Mutating a minibinder against a DUF4440 domain-containing protein

Target, a DUF4440 domain-containing protein from Acidobacteriota: MDETADEREIRELHEAGDRALMSADLKALSRIFAEDYVQHNESGKAFTKHNVLNNFRTGAIRYPSIVSTGRAIRVFGDMAVVNGSESDVVEAGGKRFEVRYVYLDVLLKRGGKWQLVASQLARSGE

Starting binder, 66 residues: STPEEESRILHQAIRVFGGYIEINPGKIDKAEVLRKLNSLLKAGKDLKDKEAIAMAEKQIRNVKAL

A model of the two together, with the target as the first chain:
């Protein structure tokens, strides 16, 4: 099964995103998240790009480990959806804990580049 | 992938994209968003997925009202 150029770019973007999250690389994260990026958690609370970046800047959250356990990419022209799952180690609130997530990302192709514009995450179990 | 799996993914895509639109009404490019919604609508029609068609059409109406 051959991966298309769009699928490869989207996969590489997600792999770079995981590395950037684990290293708290604000520059990389700022390039990956679209300016209009919004993230929703399981309870429906929304976080902007600036909220997410600020949590890393201040050290409010760290991800010592992110392990992708599944990623399915579906391209609809210049829009794409990624359904994924991951097992993360999180440091927040002075605590370190494991969380398993399922997520759905929406990406748009703008100026020939894929950008992450929306994410919804939910815990998949303990 | 099966048509049922394709429909499930399409429904999720429309819901998540709808949330993006709802949170960012002043920041969205209306023409861009309508093009994306029409692509999702086309995917729904190709699958003969009446629910996806209705969901996409609802989002199109919402965007046009902004």
């Amino acid at each position: 099964m051959d991966e298309t150029a769009d699928e490869r770019e989207i996969r590489e973007l997600h792999e770079a995103g995981d590395r950037a999250l684990m290293s708290a690389d604000l520059k990389a994260l700022s390039r990956i998240f679209a300016e209009d990026y919004v993230q929703h958690n399981e309870s429906g609370k929304a976080f902007t790009k600036h909220n997410v970046l600020n949590n890393f800047r201040t050290g409010a959250i760290r991800y010592p480990s992110i392990v992708s356990t599944g990623r399915a990419i579906r391209v609809f022209g210049d829009m794409a959806v990624v359904n994924g799952s991951e097992s993360d180690v999180v440091e927040a609130g002075g605590k370190r804990f494991e969380v398993r997530y399922v997520y759905l990302d929406v990406l748009l192709k703008r100026g020939g580049k894929w950008q992450l514009v929306a994410s919804q995450l939910a815990r998949s179990g303990e | 992938s099966t048509p049922e799996e394709e429909s499930r993914i399409l429904h999720q895509a429309i819901r998540v994209f709808g949330g993006y639109i709802e949170i960012n009404p002043g920041k969205i490019d209306k023409a861009e968003v309508l093009r994306k919604l029409n692509s999702l609508l086309k995917a729904g029609k190709d699958l003969k997925d009446k629910e996806a068609i209705a969901m996409a059409e609802k989002q199109i109406r919402n965007v046009k009202a902004l």

The site lies mostly on the target's β-strands, where hydrophobic F76, M79, V81, L104, V106 and L108 are accompanied by charged D36, R74, D78 and R110. The binder meets it with helices 1 and 2. All structures and outcomes here are computed predictions, plausible but untested by experiment. Each round mutates the best binder so far, called the template.

1. What does A13R do in helix 1? It is predicted to be harmful. Alanine rests against target V81, whereas the arginine variant cannot be placed reliably. A charge is probably hard to accommodate on this nonpolar surface.

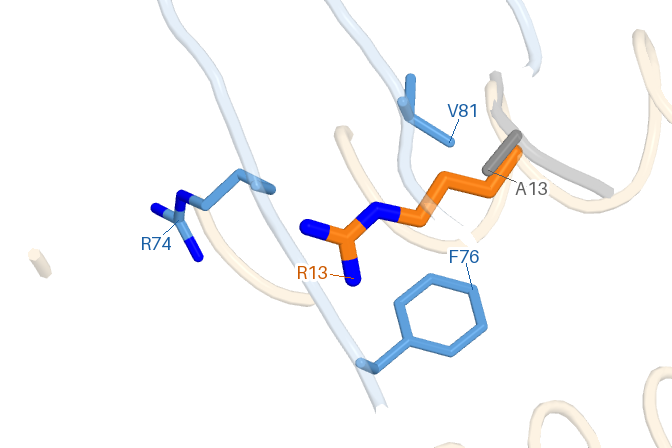
A13R with target R74, F76 and V81, showing the old side chain in gray, the new one in orange and target residues in blue. Each close-up shows one of several predicted models, with close polar atoms joined by dashes; only those that persist from model to model count as bonds in the text.

2. How does F17Q, one helical turn along, fare? Predicted affinity falls. Phenylalanine lies against target M79, and with glutamine no dependable complex emerges. A polar amide seems a poor substitute for a hydrophobic ring here.

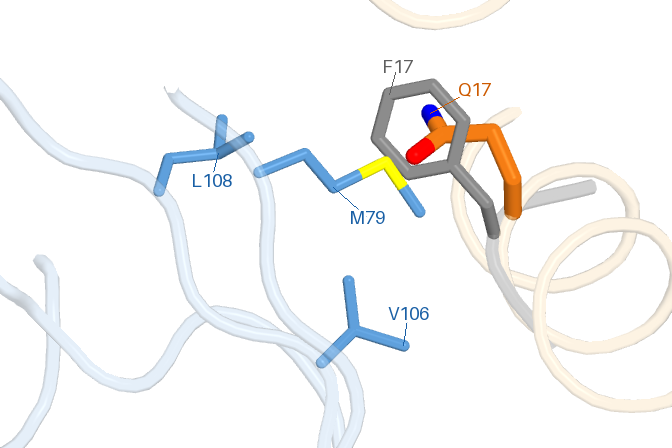
F17Q with target M79, V106 and L108.

3. Does S39N in helix 2 matter? It is predicted to be harmless, without being helpful. Both polar side chains only graze target F76, and binder I9 loses its contact with target R74. The starting design remains the template.

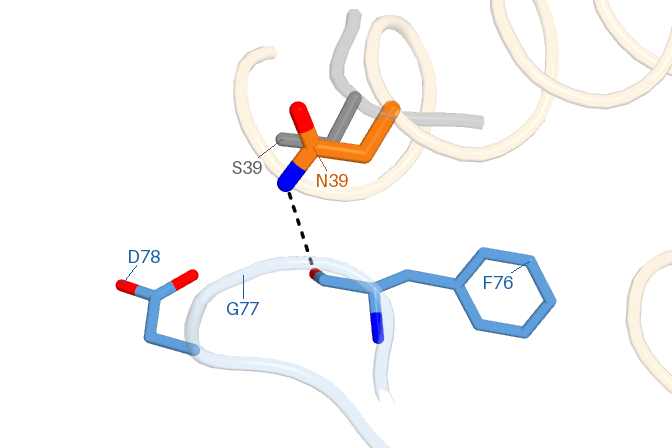
S39N beside target F76, G77 and D78.

4. What about S39A? It outperforms the template in silico and is carried forward. Alanine also just brushes target F76, so the contacts do not explain the gain. Its stronger preference for helices may steady helix 2.

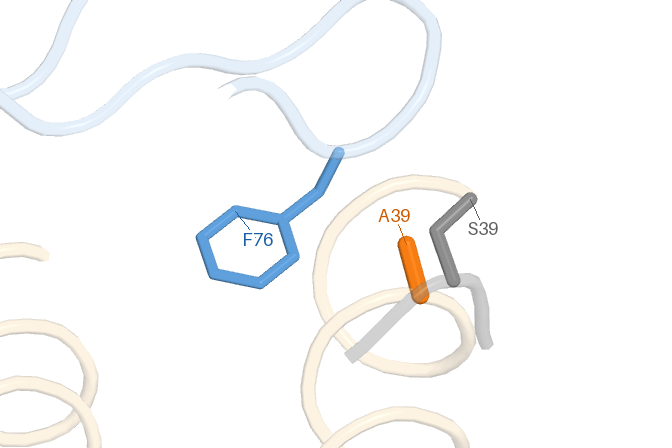
S39A beside target F76.

5. What follows from Q12H in helix 1? It is computed to be unfavorable. Histidine keeps glutamine's contact with target L104 and adds a hydrogen bond to target Q120. These contacts leave the decline unexplained, and show that an extra hydrogen bond need not improve a design.

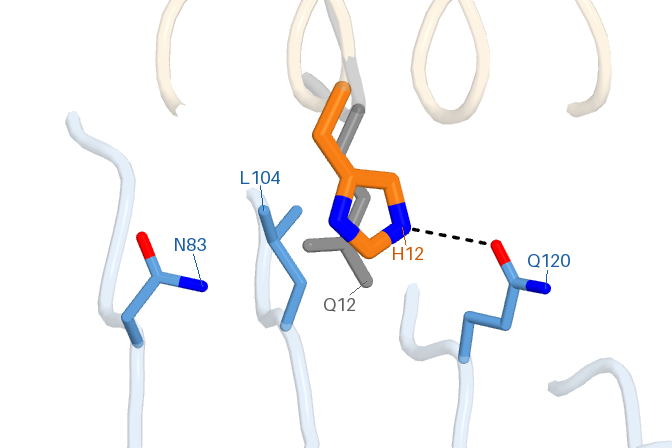
Q12H with target N83, L104 and Q120.

6. How does A13M compare with the template? It underperforms in silico. Methionine extends alanine's contact with target V81 to F76, M79 and A80, but binder I9 comes away from target N83. Fitting this flexible chain may cost more than the added contact returns.

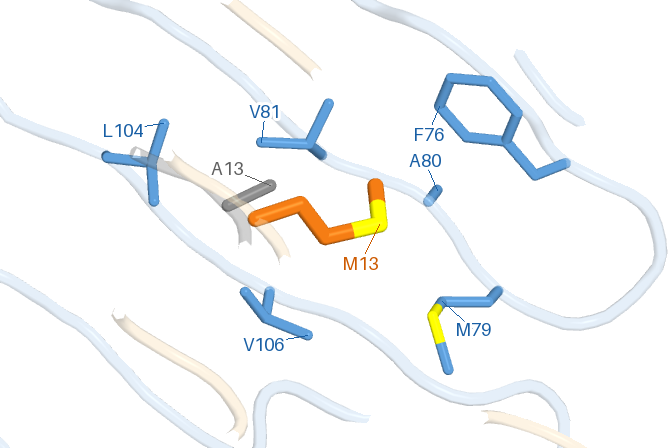
A13M among target F76, M79, A80 and V81.

7. What happens with E6P, early in helix 1? Predicted affinity falls sharply. The glutamate forms a salt bridge with target R74, while the proline variant has no trustworthy placement. Proline removes the charge and can distort a helix, and either could be responsible.

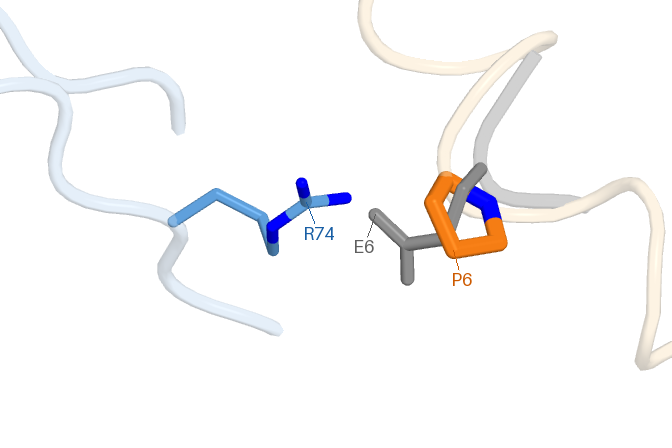
E6P with target R74.

8. What does A39R bring? It is expected to enhance affinity, and joins the template. Where alanine hardly reaches target F76, arginine lies against the ring and forms a salt bridge with target D78. Its long hydrocarbon stem and positive tip appear to suit an aromatic residue beside an acidic loop.

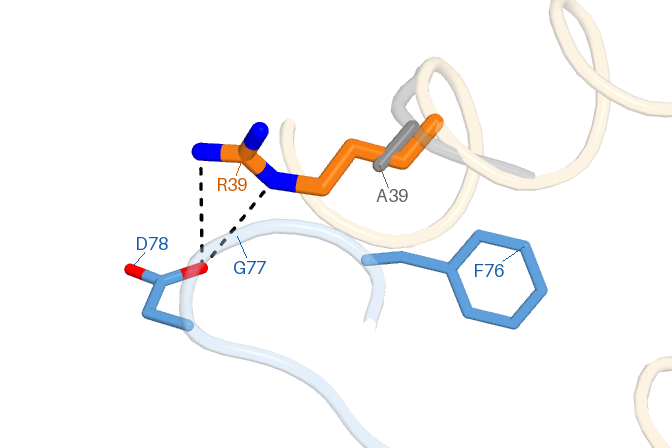
A39R with target F76, G77 and D78.

9. How does the pair E6D/L40M fare? It is computed to be strongly unfavorable. In the template, binder E6 pairs with target R74 and binder L40 in helix 2 touches target M79; the variant yields no reliable complex. Aspartate may be too short, or methionine may fit less well, but the two effects cannot be separated.

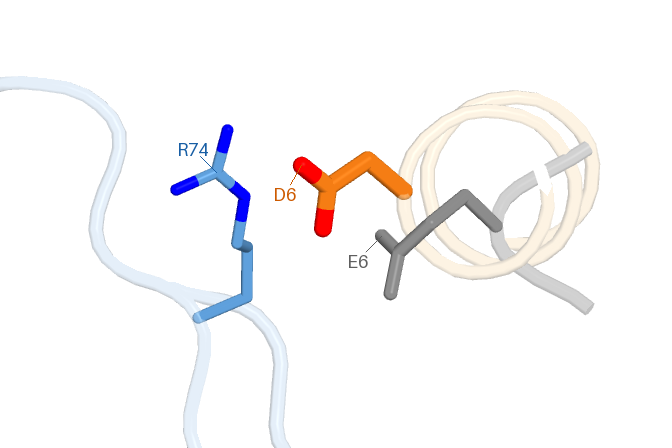
E6D with target R74.

10. Does P25V, in a binder loop, make a difference? Predicted affinity rises greatly, and the mutation is kept. Neither proline nor valine holds a lasting contact with the target, so the interface offers no direct explanation. Releasing proline's backbone constraint might let the helices settle better.

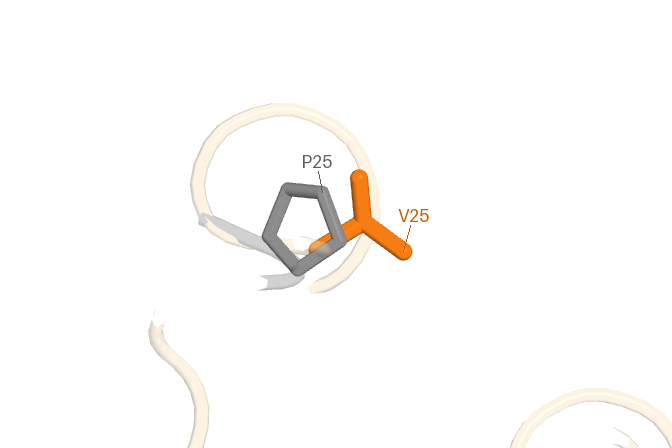
P25V, with no target residue near enough to be drawn.

11. What is the effect of Y20D in helix 1? It is predicted to be very harmful. Tyrosine hydrogen-bonds to target D36 and R110 and leans on target D36, V38 and V117. With aspartate, the binding arrangement becomes uncertain, plausibly because the ring is gone and a negative charge approaches target D36.

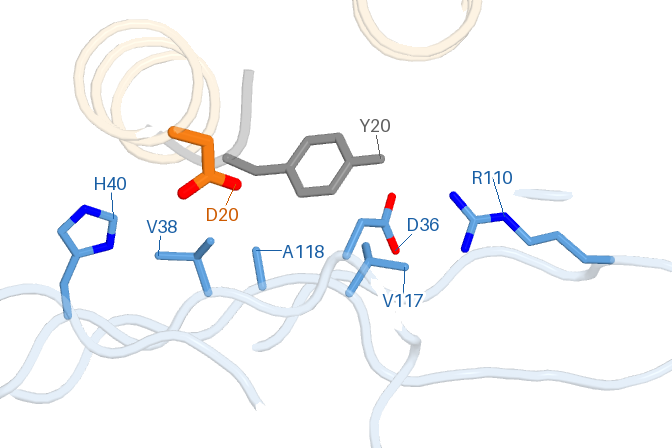
Y20D among target D36, V38, R110 and V117.

12. How does F17W perform? It underperforms by a wide margin in silico. Tryptophan trades contact with target M79 for V106 and L108. Meanwhile, binder I9 leaves target R74, and binder Y20 loses its hydrogen bond to target R110. The larger ring may displace helix 1.

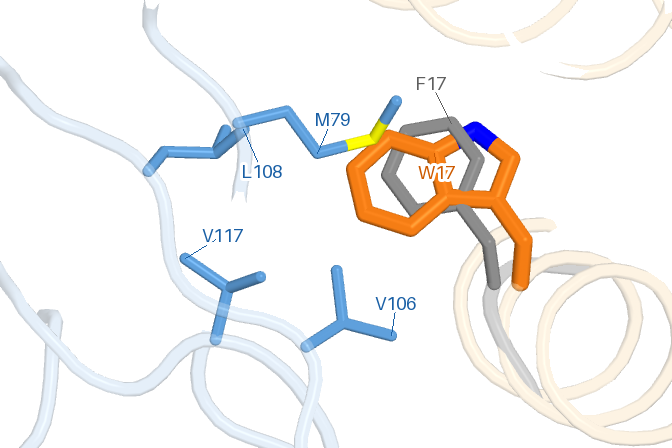
F17W with target M79, V106, L108 and V117.

13. What comes of F17N/R39D? It is expected to reduce affinity severely. Binder F17 normally meets target M79, and binder R39 engages target F76 and D78, but this variant finds no convincing position. Lost hydrophobic contact and repulsion from target D78 are both plausible causes, and neither is isolated.

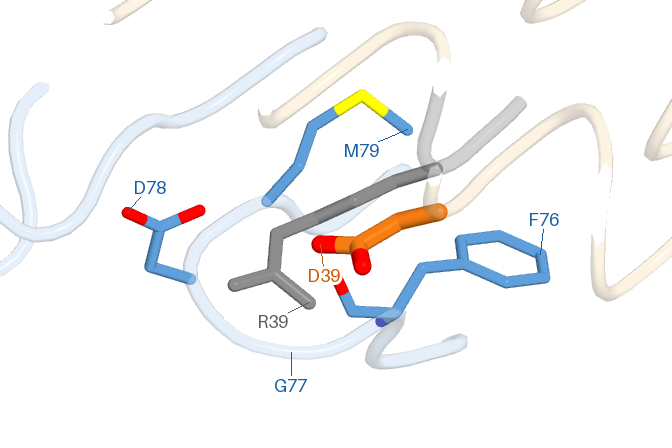
R39D with target F76, G77, D78 and M79.

14. And Y20I? Predicted affinity falls steeply, and the binder's placement is again unresolved. Isoleucine is hydrophobic, but cannot make tyrosine's hydrogen bonds to target D36 and R110. Together with Y20D, this suggests that the position needs the ring's reach, its hydroxyl, or both.

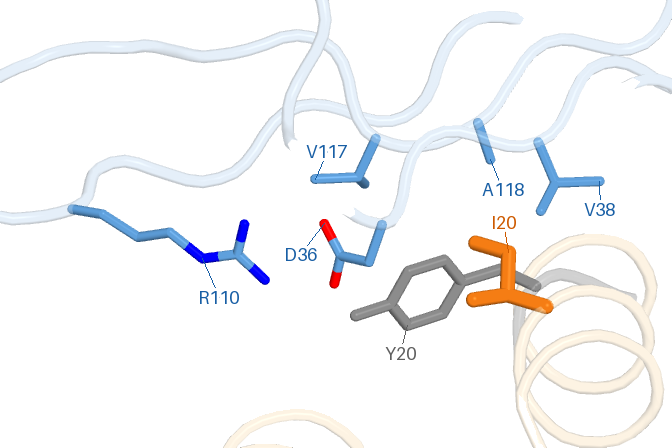
Y20I among target D36, V38, R110 and V117.

15. What does A13W do? It is computed to be about neutral, so alanine stays. Alanine touches target V81 and L104, whereas tryptophan covers target F76, M79 and V81. Binder R35 gains a salt bridge to target D78, and binder R39 reaches target M79. However, binder E32 loses its bridge to target R110 and nears the like-charged D78, while binder I9 and F17 leave target N83 and M79, respectively. Gains and losses appear to cancel, so size alone cannot explain rounds 1 and 6.

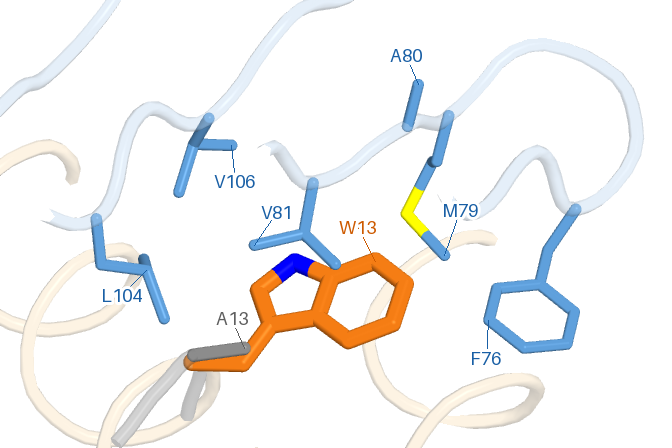
A13W among target F76, M79, V81 and L104.

16. How does Q12H/K36A, with a mutation in each contacting helix, fare? It far outperforms the template in silico and replaces it. Histidine again retains target L104 and hydrogen-bonds to target Q120. Alanine keeps lysine's contact with target M79, giving up target L108 and the salt bridge to D78. Binder F17 now reaches target V106 and L108, and binder E32 also meets L108, although binder Y20 leaves target V38. Removing the lysine may make room for this packing. Still, K36A is not tried alone, and Q12H underperforms on an earlier template, so the credit belongs to the pair.

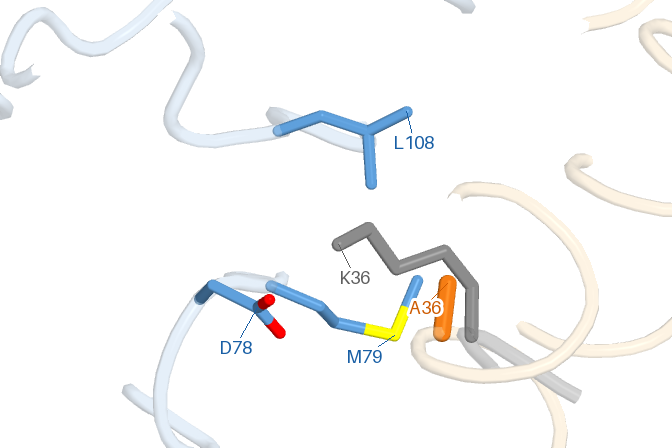
K36A with target D78, M79 and L108.

17. What results from S1Y/Y20R? It is predicted to be highly harmful. At the binder's N-terminus, serine skims target R74, while tyrosine contacts target A72. Arginine at position 20 forms a salt bridge with target D36 and touches target V117 and A118, but puts a positive charge beside target R110, formerly a hydrogen-bond partner. Losing binder Y20 is the likelier cause, given rounds 11 and 14, though S1Y may contribute.

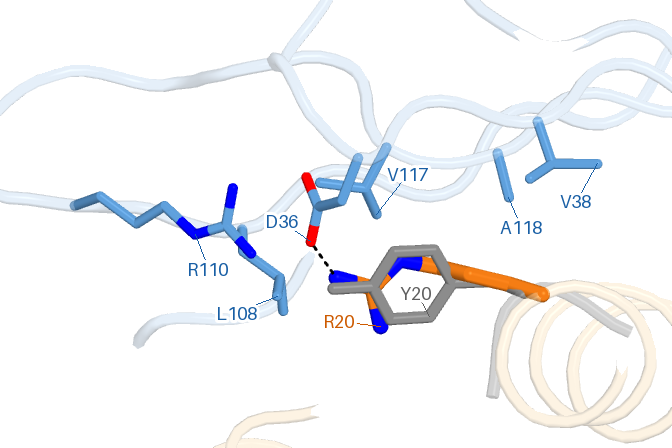
Y20R among target D36, R110, V117 and A118.

18. Does R39K change anything? Predicted affinity holds about level, and the template keeps arginine. Lysine still rests on target F76, but lacks the contact with target M79 and the salt bridge to D78. That bridge therefore seems dispensable here, provided a long, positive side chain reaches the ring.

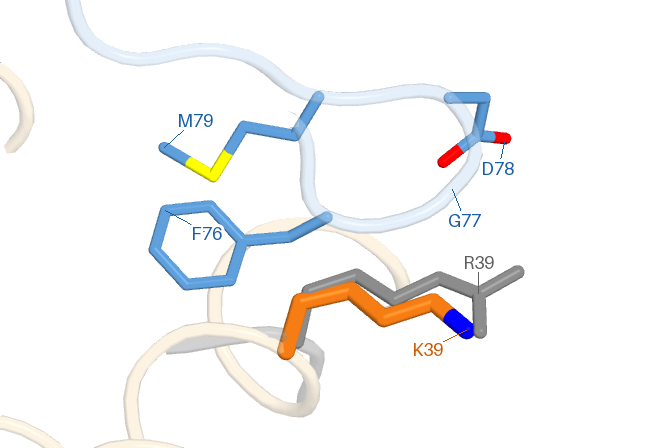
R39K with target F76, G77, D78 and M79.

The best design comes from round 16 and carries Q12H/P25V/K36A/S39R relative to the start. Its interface is modelled with confidence, and its predicted affinity is far higher.

Final binder: STPEEESRILHHAIRVFGGYIEINVGKIDKAEVLRALNRLLKAGKDLKDKEAIAMAEKQIRNVKAL

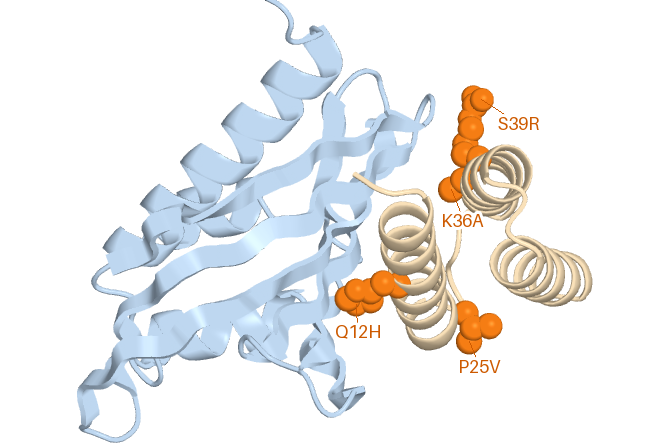
The final complex, with the target in pale blue, the binder in pale orange and side chains that differ from the start as orange spheres.

For this target, the predictions favor a hydrophobic helix face with matched polar groups around it. On binder helix 1, A13, V16 and F17 cover the patch formed by target V81, L104, V106 and L108. Position 17 prefers phenylalanine to glutamine or the larger tryptophan, while position 13 accepts alanine or tryptophan but disfavors arginine and methionine. Binder Y20 supplies a ring against target V117 and hydrogen bonds to target D36 and R110, and every variant lacking it is computed to be much worse. The same holds for binder E6, the partner of target R74, although its only solo replacement is proline.

On helix 2, the predictions favor arginine or lysine at position 39 against target F76, and a small alanine at position 36 when combined with histidine at 12. In the binder's loop, valine is preferred to proline at position 25. The changes to avoid are those that put polar or charged groups on the hydrophobic patch, bring like charges together, insert proline into helix 1, or add local contact at the expense of the rest of the interface.